# Substitutions in a nanobody against a YokE-like PH domain protein

The starting design was a nanobody (VHH) of 114 residues that the model could not place on its target with any confidence. The target was a YokE-like PH domain-containing protein from Spirochaetota, possibly a single domain of it.

Target sequence: MDASVEAFWAGFEKETGEKALCRTMGQYFPSPKDRSDWGLLVLSPSGLRFRKTPSENWFASIFKASSSAVPSRSEDDLVIPYSSINRISLPPKKFLDFLFGTPFCAFTVSYQHDGKEKEARFAADPKSDILARLHASIQAQ

Starting nanobody: QVQLVESGGGLVQVGGSLRLSCVVSGSVSDNSIMGWYRQAPGKRREMVADILSSGAAFYAGSVKGRFTISRDNAKKTSYLQMNNVKPEDTGVYYCRLLSYDDYWGQGTQVTVSS

The predicted pose of the binder on its target:
């Protein structure tokens, strides 16, 4: 167990005011034409949070530079309360997509925000249980 | 058109075992999640177990160590092995599938008798 990693998440939980029950690196797709953003996917008691990071390996890189590590903080986090989620869906996975080596599981969250239905497209590490836990959490609403 | 058909429900004595099955007809995503939920009279529907297409499984605390979820991806089938059942396991058990959309079965009754 890495004490630096524990301290980062303790700070994250203090900043957000909620436990980080499930957390992984992932991607967010702002539109079909844009490059994905890398970031932290986090499940908390109230919802799903995505915090953009500068790169895929940002999280690991900040713990190698112990004296210069700066905790990530962004007021632009995407926060999706479970109560706002209408559905989750999985896109069709083509064989060619698998051959191009993306190891991440893509999913779409349809949710209400300011009276409008929105979609957020993510990809999560397939070793993470975040999708299964998200799926279970929205049923309770 | 996706349909989920549960089977295997019924009467089981306290401490006994029962195996539920859910067969999916139609197209299923490679990244799908199959699950079992249950609802007792007067209570909210609760998660019992989920299983990813990889075989990774997740359980409610109340059933951990007694129930086992498994899946056969080729048959598009999930199974819930219920062992050492207790009266509080009584309820309607629903199969759930997260695939291209979120689907539910019609439910199968499980009744645990003394």
């Amino acid at each position: 167990m890495d004490a630096s990693v524990e301290a980062f998440w303790a700070g994250f939980e203090k900043e957000t005011g909620e436990k980080a029950l499930c957390r992984t690196m992932g991607q967010y797709f702002p539109s079909p034409k844009d490059r994905s953003d890398w970031g932290l996917l986090v499940l908390s008691p109230s919802g799903l949070r995505f915090r953009k990071t500068p790169s895929e390996n940002w999280f690991a890189s900040i713990f190698k530079a112990s004296s210069s590590a700066v905790p990530s903080r962004s007021e632009d986090d995407l926060v999706i309360p479970y109560s706002s989620i209408n559905r989750i869906s999985l896109p069709p996975k083509k064989f060619l997509d698998f051959l191009f080596g993306t190891p991440f599981c893509a999913f779409t969250v349809s949710y209400q925000h300011d009276g409008k239905e929105k979609e957020a497209r993510f990809a999560a590490d397939p070793k993470s249980d975040i999708l299964a836990r998200l799926h279970a959490s929205i049923q309770a609403q | 058109q996706v349909q989920l058909v549960e089977s295997g429900g019924g009467l089981v004595q306290v401490g006994g075992s029962l195996r539920l099955s859910c067969v999916v007809s139609g197209s299923v995503s490679d990244n799908s999640i199959m699950g079992w939920y249950r609802q007792a009279p007067g209570k909210r529907r609760e998660m019992v177990a989920d299983i990813l297409s990889s075989g990774a499984a997740f359980y409610a605390g109340s059933v951990k160590g007694r129930f086992t979820i498994s899946r056969d991806n080729a048959k598009k089938t999930s199974y819930l092995q219920m062992n050492n059942v207790k009266p509080e396991d009584t309820g309607v058990y629903y199969c759930r599938l997260l695939s291209y959309d979120d689907y539910w079965g019609q439910g199968t009754q499980v009744t645990v008798s003394s």

All structures and outcomes here were computed, not measured, and remain unverified predictions. Residues are numbered sequentially along each chain, not by an antibody scheme. Every substitution was made in the nanobody, and each trial was compared with the parent, the best design up to that point.

## Trial 1: Ile33→Pro

Ile33→Pro, in CDR1, scored below the starting design. Proline restricts the backbone and removes an amide hydrogen, which may have disturbed the loop. Neither design had a reliable pose, so contacts could not explain the result. Ile33 stayed.

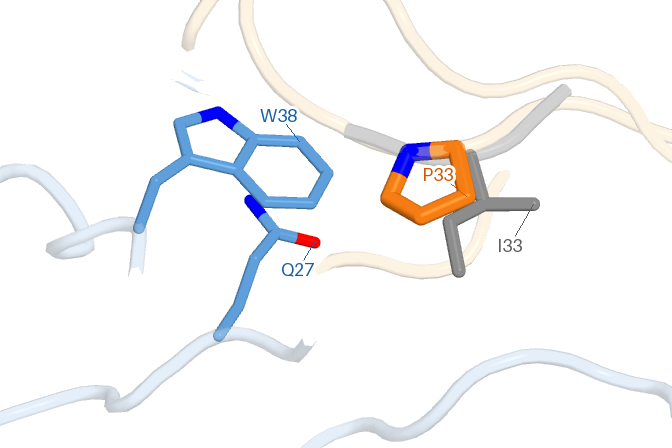
Ile33→Pro near target Gln27 and Trp38, with the old binder laid onto the new pose, the old side chain gray, the new one orange and target residues blue. Here and below, any dashes link polar atoms that lie close in one sampled model; the description keeps to bonds found in a majority of the models.

## Trial 2: Arg96→Ala

Arg96→Ala, in CDR3, was disfavored by the calculation. It reduced a long, charged hydrogen-bond donor to a methyl group, but with the placement still uncertain, no lost interaction could be identified. Arg96 was kept.

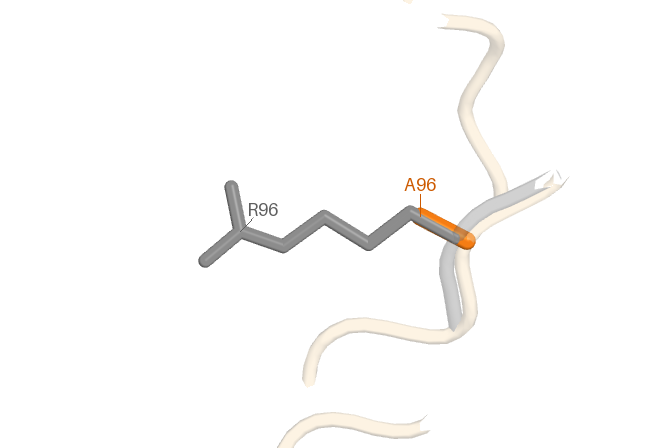
Arg96→Ala, with the old binder laid onto the new pose and no target residue close enough to draw.

## Trial 3: Leu98→Tyr

The predicted effect of Leu98→Tyr, also in CDR3, was negative. The larger aromatic side chain did not settle the nanobody on the target, so there were again no dependable contacts to interpret. The starting design remained the parent.

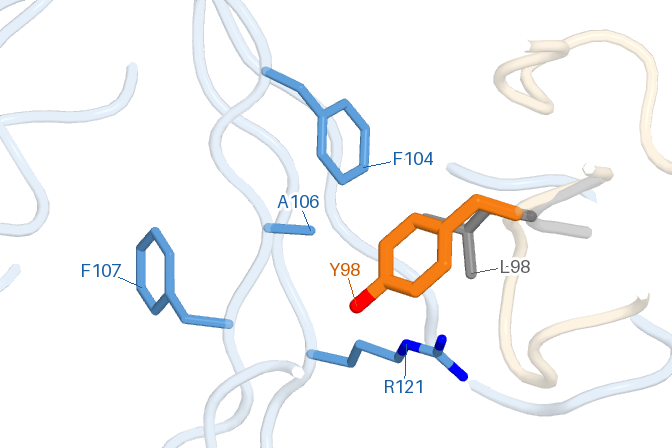
Leu98→Tyr near target Phe104, Ala106, Phe107 and Arg121, with the old binder laid onto the new pose.

## Trial 4: Phe58→Ile

Phe58→Ile, in CDR2, was predicted to be advantageous. A defined pose appeared for the first time, with Ile58 resting against Asp129 in a target helix. A compact aliphatic side chain may have fitted that surface more easily than a broad ring. Ile58 was carried forward.

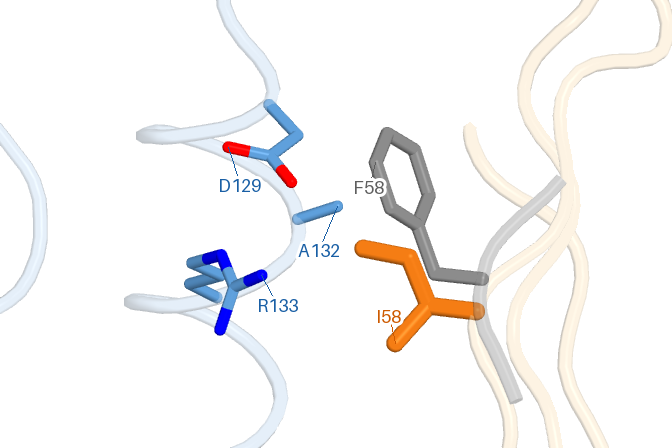
Phe58→Ile with target Asp129, Ala132 and Arg133.

## Trial 5: Ser32→Leu + Ser99→Ile + Tyr100→His

Ser32→Leu + Ser99→Ile + Tyr100→His scored far below the parent, and the pose became unreliable. In the parent, Ser32 of CDR1 grazed target Leu90. In CDR3, Ser99 made a main-chain hydrogen bond with the backbone of Leu90, and Tyr100 lay against target Pro91 and Pro92. Two bulky replacements for serine may have crowded this target loop, though the three effects could not be separated. None was kept.

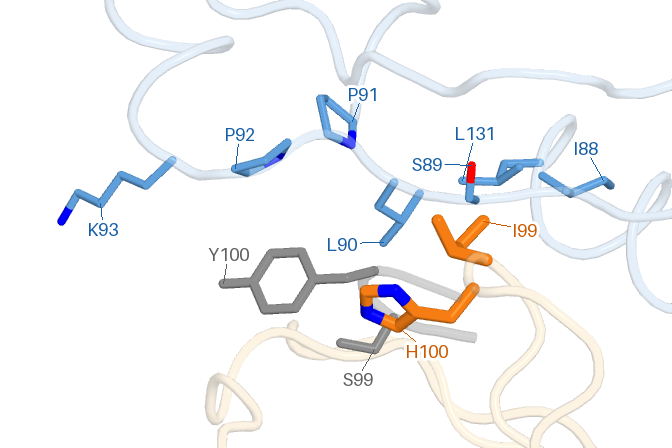
Tyr100→His and Ser99→Ile beside target Ile88 through Lys93 and Leu131, with the variant laid onto the parent's pose.

## Trial 6: Ala56→Arg

The calculation favored Ala56→Arg, in CDR2. Alanine had made no consistent contact, whereas arginine reached target Asp129, lay against it and formed a salt bridge. Length and positive charge probably both helped, pairing with an acid that Ile58 already touched. Arg56 joined the parent.

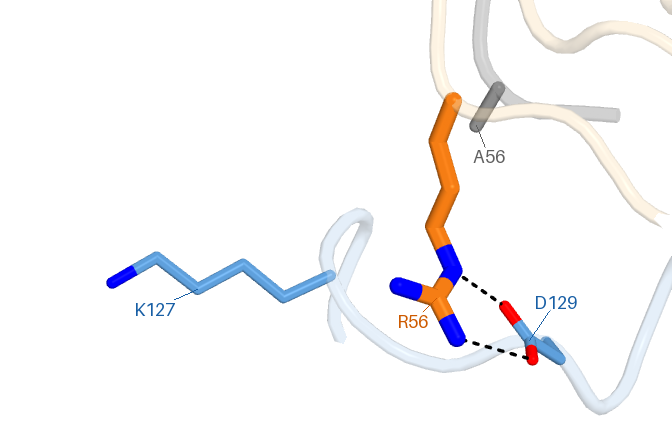
Ala56→Arg with target Lys127 and Asp129.

## Trial 7: Asn31→Ile + Leu98→Gln + Tyr100→Phe

Asn31→Ile + Leu98→Gln + Tyr100→Phe was predicted to be severely damaging, and left no dependable pose. Asn31 of CDR1 had touched target Cys105, and Tyr100 had covered the two target prolines. Leu98 had sat among target Ile88, Leu90, Leu131 and His135. A polar amide in that largely hydrophobic patch was a plausible cause, but it was not tested alone. The parent was unchanged.

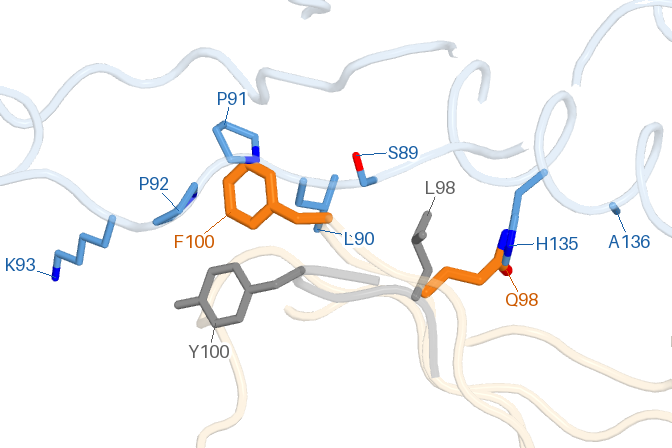
Tyr100→Phe and Leu98→Gln near target Ser89 through Lys93, His135 and Ala136, with the variant laid onto the parent's pose.

## Trial 8: Ser29→Trp

Ser29→Trp, in CDR1, scored below the parent. Serine had touched target Leu90, while tryptophan met Pro92 instead, and nearby Asn31 exchanged target Cys105 for Lys93. The large indole seemed to rearrange the CDR1 contacts without improving the fit. Ser29 was retained.

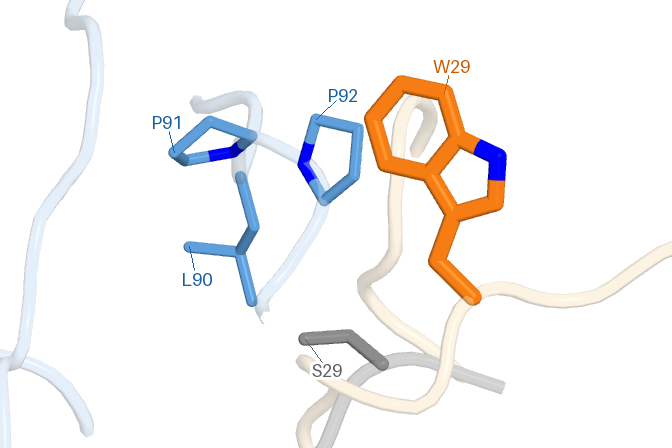
Ser29→Trp with target Leu90, Pro91 and Pro92.

## Trial 9: Asp50→Thr + Ser53→Ala + Tyr100→Arg

The predicted effect of Asp50→Thr + Ser53→Ala + Tyr100→Arg was positive. In CDR2, Asp50 had only brushed target Ala132 and Ala136, whereas Thr50 sat against Ala132. A neutral side chain with a methyl group plausibly suited that nonpolar spot better than a carboxylate. Position 53 had no stable contact before or after. Arg100 gave up the tyrosine's contacts with Pro91 and Pro92, and its backbone hydrogen-bonded to target Ser89.

Elsewhere, Asn31 moved from target Cys105 to Leu90 and Ile58 gained Ala132, while Ser29 lost Leu90 and Ile33 lost Ala132. No single substitution could be credited, and all three were carried forward.

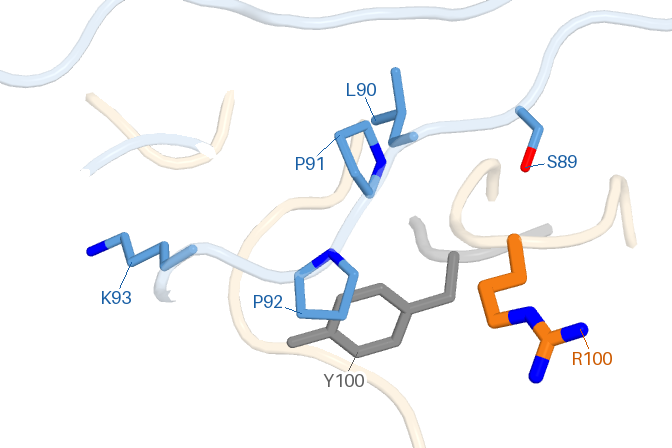
Tyr100→Arg with target Ser89 through Lys93.

## Trial 10: Arg56→Ala + Ile58→Phe + Arg100→Tyr

Arg56→Ala + Ile58→Phe + Arg100→Tyr, which restored three starting residues, was strongly disfavored. The model could no longer place the nanobody reliably. In the parent, Arg56 had paired with target Asp129, leaned on Lys127 and hydrogen-bonded to its backbone. Ile58 had touched Asp129, Ala132 and Arg133, and the Arg100 backbone had bonded to Ser89. Thr50 and Ala53 were evidently not enough to hold the pose by themselves. The reversions were dropped.

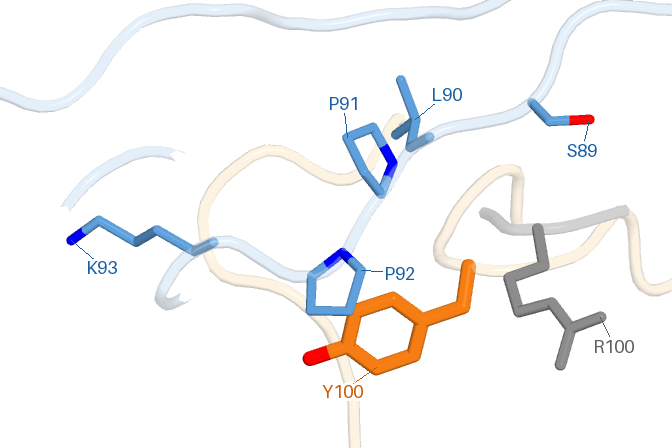
Arg100→Tyr with target Ser89 through Lys93.

## Trial 11: Asn31→Trp

Asn31→Trp was predicted to be damaging. Asparagine had touched target Leu90 and hydrogen-bonded to the backbone of Pro91, while tryptophan lay against target Leu96, Pro103 and Cys105. Ser29 gained a contact with Leu90, Ile33 with Ala132 and Leu98 with Leu131, but Ile58 lost Ala132 and Arg100 lost its bond to Ser89. The added nonpolar contact apparently did not repay the missing hydrogen bonds. Asn31 stayed.

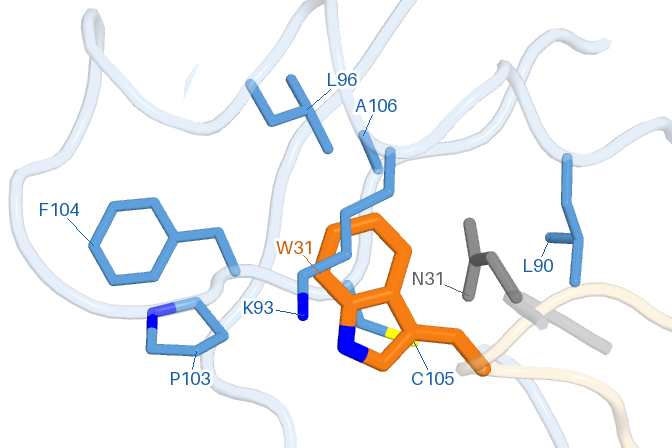
Asn31→Trp with target Leu90, Lys93, Leu96 and Pro103 through Ala106.

## Trial 12: Asn31→Lys + Arg96→Pro + Leu98→Val

Asn31→Lys + Arg96→Pro + Leu98→Val scored far below the parent and had no trustworthy pose. Arg96 had lain along target His135, hydrogen-bonding to both its side chain and its backbone, which proline could not do. Valine had less reach than leucine toward target Ile88, Leu90 and His135, and lysine replaced the asparagine that bonded to Pro91. Any of these could have contributed, and none was adopted.

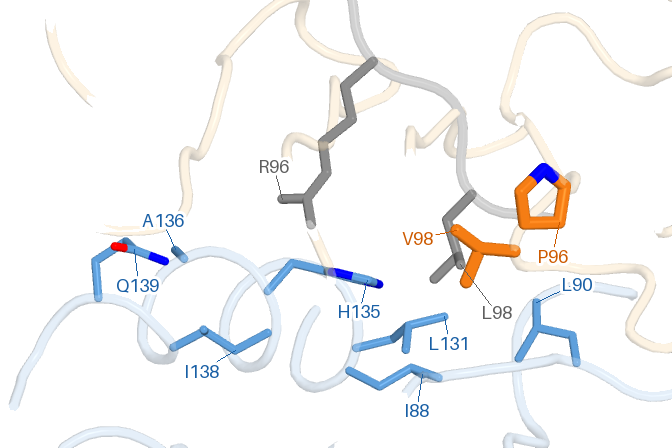
Leu98→Val and Arg96→Pro with target Ile88, Leu90, Leu131, His135, Ala136, Ile138 and Gln139.

## Trial 13: Ile58→Leu

Ile58→Leu was predicted to be tolerated, scoring about level with the parent. Leucine kept the contacts with target Asp129, Ala132 and Arg133, and Arg100 picked up Pro92. The site appeared to accept an aliphatic side chain of this size with either branching pattern. With no clear gain, Ile58 remained.

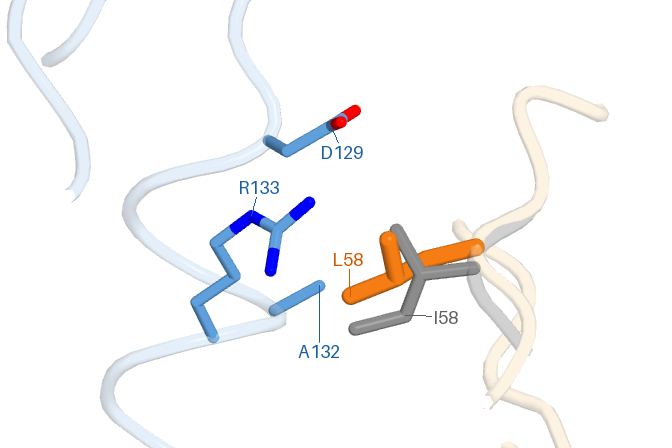
Ile58→Leu with target Asp129, Ala132 and Arg133.

## Trial 14: Ile58→Met + Leu98→Glu + Asp102→Lys

The predicted effect of Ile58→Met + Leu98→Glu + Asp102→Lys was strongly negative, and the placement became uncertain. Glutamate put a charge where Leu98 had met target Ile88, Leu90 and His135. Lysine reversed the charge of CDR3 Asp102, which had touched and hydrogen-bonded to His135. These looked harsher than placing methionine against the target helix, but the trial could not apportion the loss. The parent stood.

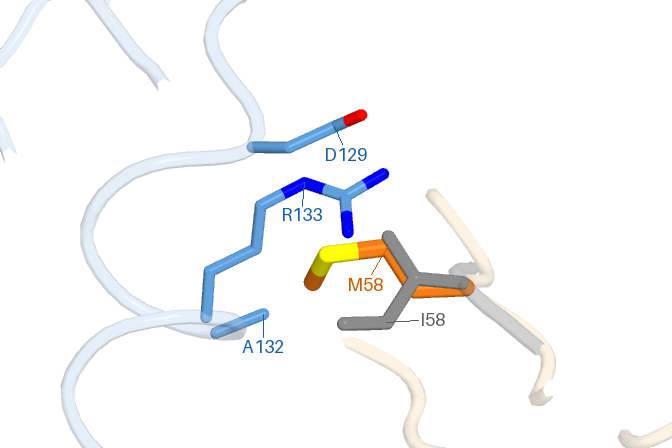
Ile58→Met near target Asp129, Ala132 and Arg133, with the variant laid onto the parent's pose.

## Trial 15: Ser32→Lys + Arg56→Ile + Arg100→Leu

The calculation heavily disfavored Ser32→Lys + Arg56→Ile + Arg100→Leu and found no convincing pose. Isoleucine could supply neither the salt bridge to target Asp129 nor the hydrogen bond to Lys127. Lysine added bulk and charge where Ser32 had skimmed target Leu90. Arg100 had bonded to Ser89 through its backbone, so the effect of leucine there was harder to infer. All three were discarded.

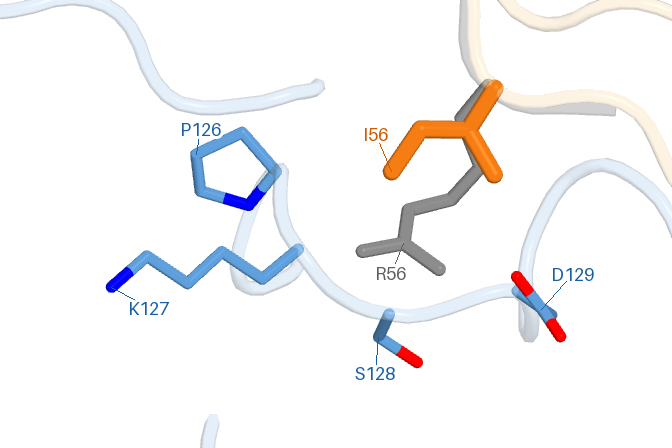
Arg56→Ile near target Pro126 through Asp129, with the variant laid onto the parent's pose.

## Trial 16: Ser99→Asn

Ser99→Asn scored below the parent. The backbone-to-backbone hydrogen bond with target Leu90 dwindled to a glancing contact, and neighboring Arg100 lost its bond to Ser89 while gaining a contact with Pro92. The larger side chain probably shifted the CDR3 backbone out of position. Ser99 was kept.

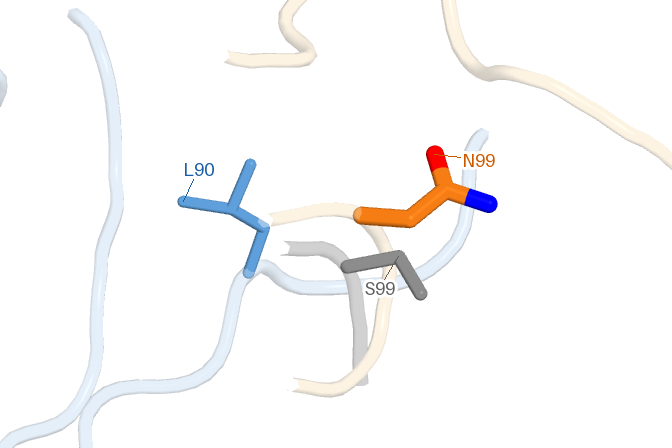
Ser99→Asn with target Leu90.

## Trial 17: Leu52→Gly + Arg96→Tyr + Leu98→Glu

Leu52→Gly + Arg96→Tyr + Leu98→Glu was predicted to be highly damaging, with no reliable placement. Glycine removed the CDR2 side chain that had covered target Ala132. Tyrosine was unlikely to reproduce the hydrogen bonds from Arg96 to His135, and glutamate again brought charge to the patch around Ile88 and Leu90. The individual costs remained unknown, and the parent was retained.

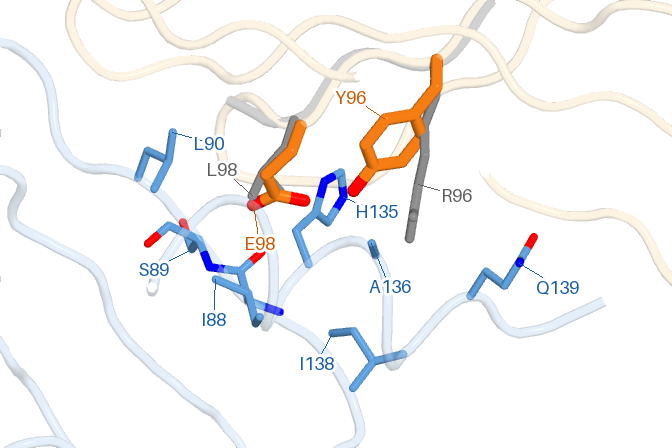
Arg96→Tyr and Leu98→Glu near target Ile88 through Leu90, His135, Ala136, Ile138 and Gln139, with the variant laid onto the parent's pose.

## Trial 18: Arg56→Phe

Arg56→Phe scored far below the parent, and this one substitution was enough to leave the pose unresolved. Phenylalanine could neither pair with target Asp129 nor donate a hydrogen bond to the Lys127 backbone. Because an earlier parent had held a pose with Ala56, a bulky nonpolar ring may also have been a poor fit among these charged residues. Arg56 stayed.

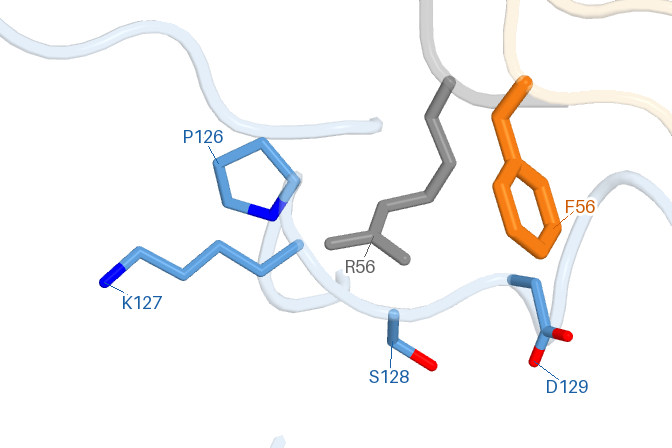
Arg56→Phe with target Pro126 through Asp129.

## The resulting design

The best design came from trial 9 and carried Asp50→Thr + Ser53→Ala + Ala56→Arg + Phe58→Ile + Tyr100→Arg. It scored far above the start, although its predicted interface was only moderately confident.

Final nanobody: QVQLVESGGGLVQVGGSLRLSCVVSGSVSDNSIMGWYRQAPGKRREMVATILASGRAIYAGSVKGRFTISRDNAKKTSYLQMNNVKPEDTGVYYCRLLSRDDYWGQGTQVTVSS

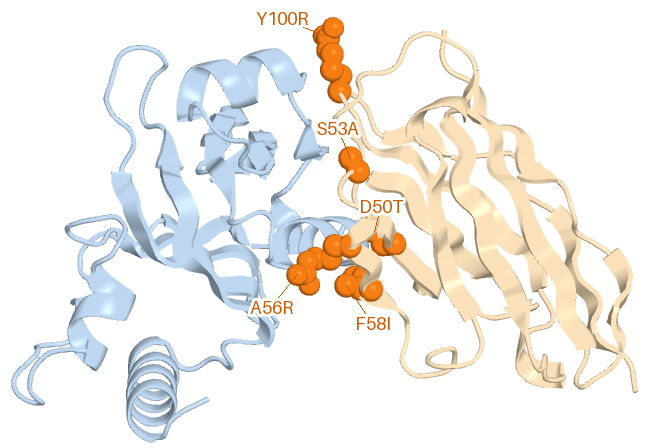
The final complex, with the target pale blue, the nanobody pale orange and side chains that differ from the start shown as orange spheres.

## What the predictions favor against this target

The modelled interface joined two target surfaces, the stretch from Ile88 to Pro91 and the helical region from Asp129 to Ala136.

At the Asp129 end, the predictions favored arginine at nanobody position 56 and isoleucine or leucine at 58, the two preferences best supported by single substitutions. Thr50 and Leu52 gave uncharged cover to target Ala132. Farther along, Arg96 and Asp102 hydrogen-bonded to target His135, while framework Met47 met Ala136, and Tyr37, Arg45 and Trp104 met Gln139. The framework positions were never varied.

Between the two surfaces, nanobody Leu98 and Ile33 supplied hydrophobic contact around target Leu90. Every design that replaced Leu98 or Arg96 scored lower, though mostly with other substitutions present. Along the Ile88 to Pro91 stretch, the predictions favored hydrogen bonds from a small Ser99 to Leu90, from the Arg100 backbone to Ser89 and from Asn31 to Pro91.

The calculation disfavored nonpolar residues at nanobody position 56, tryptophan at 29 or 31, proline at 33 and larger side chains at 99. Less directly, it argued against polar or charged residues at 98 and against removing the hydrogen-bonding partners of target His135.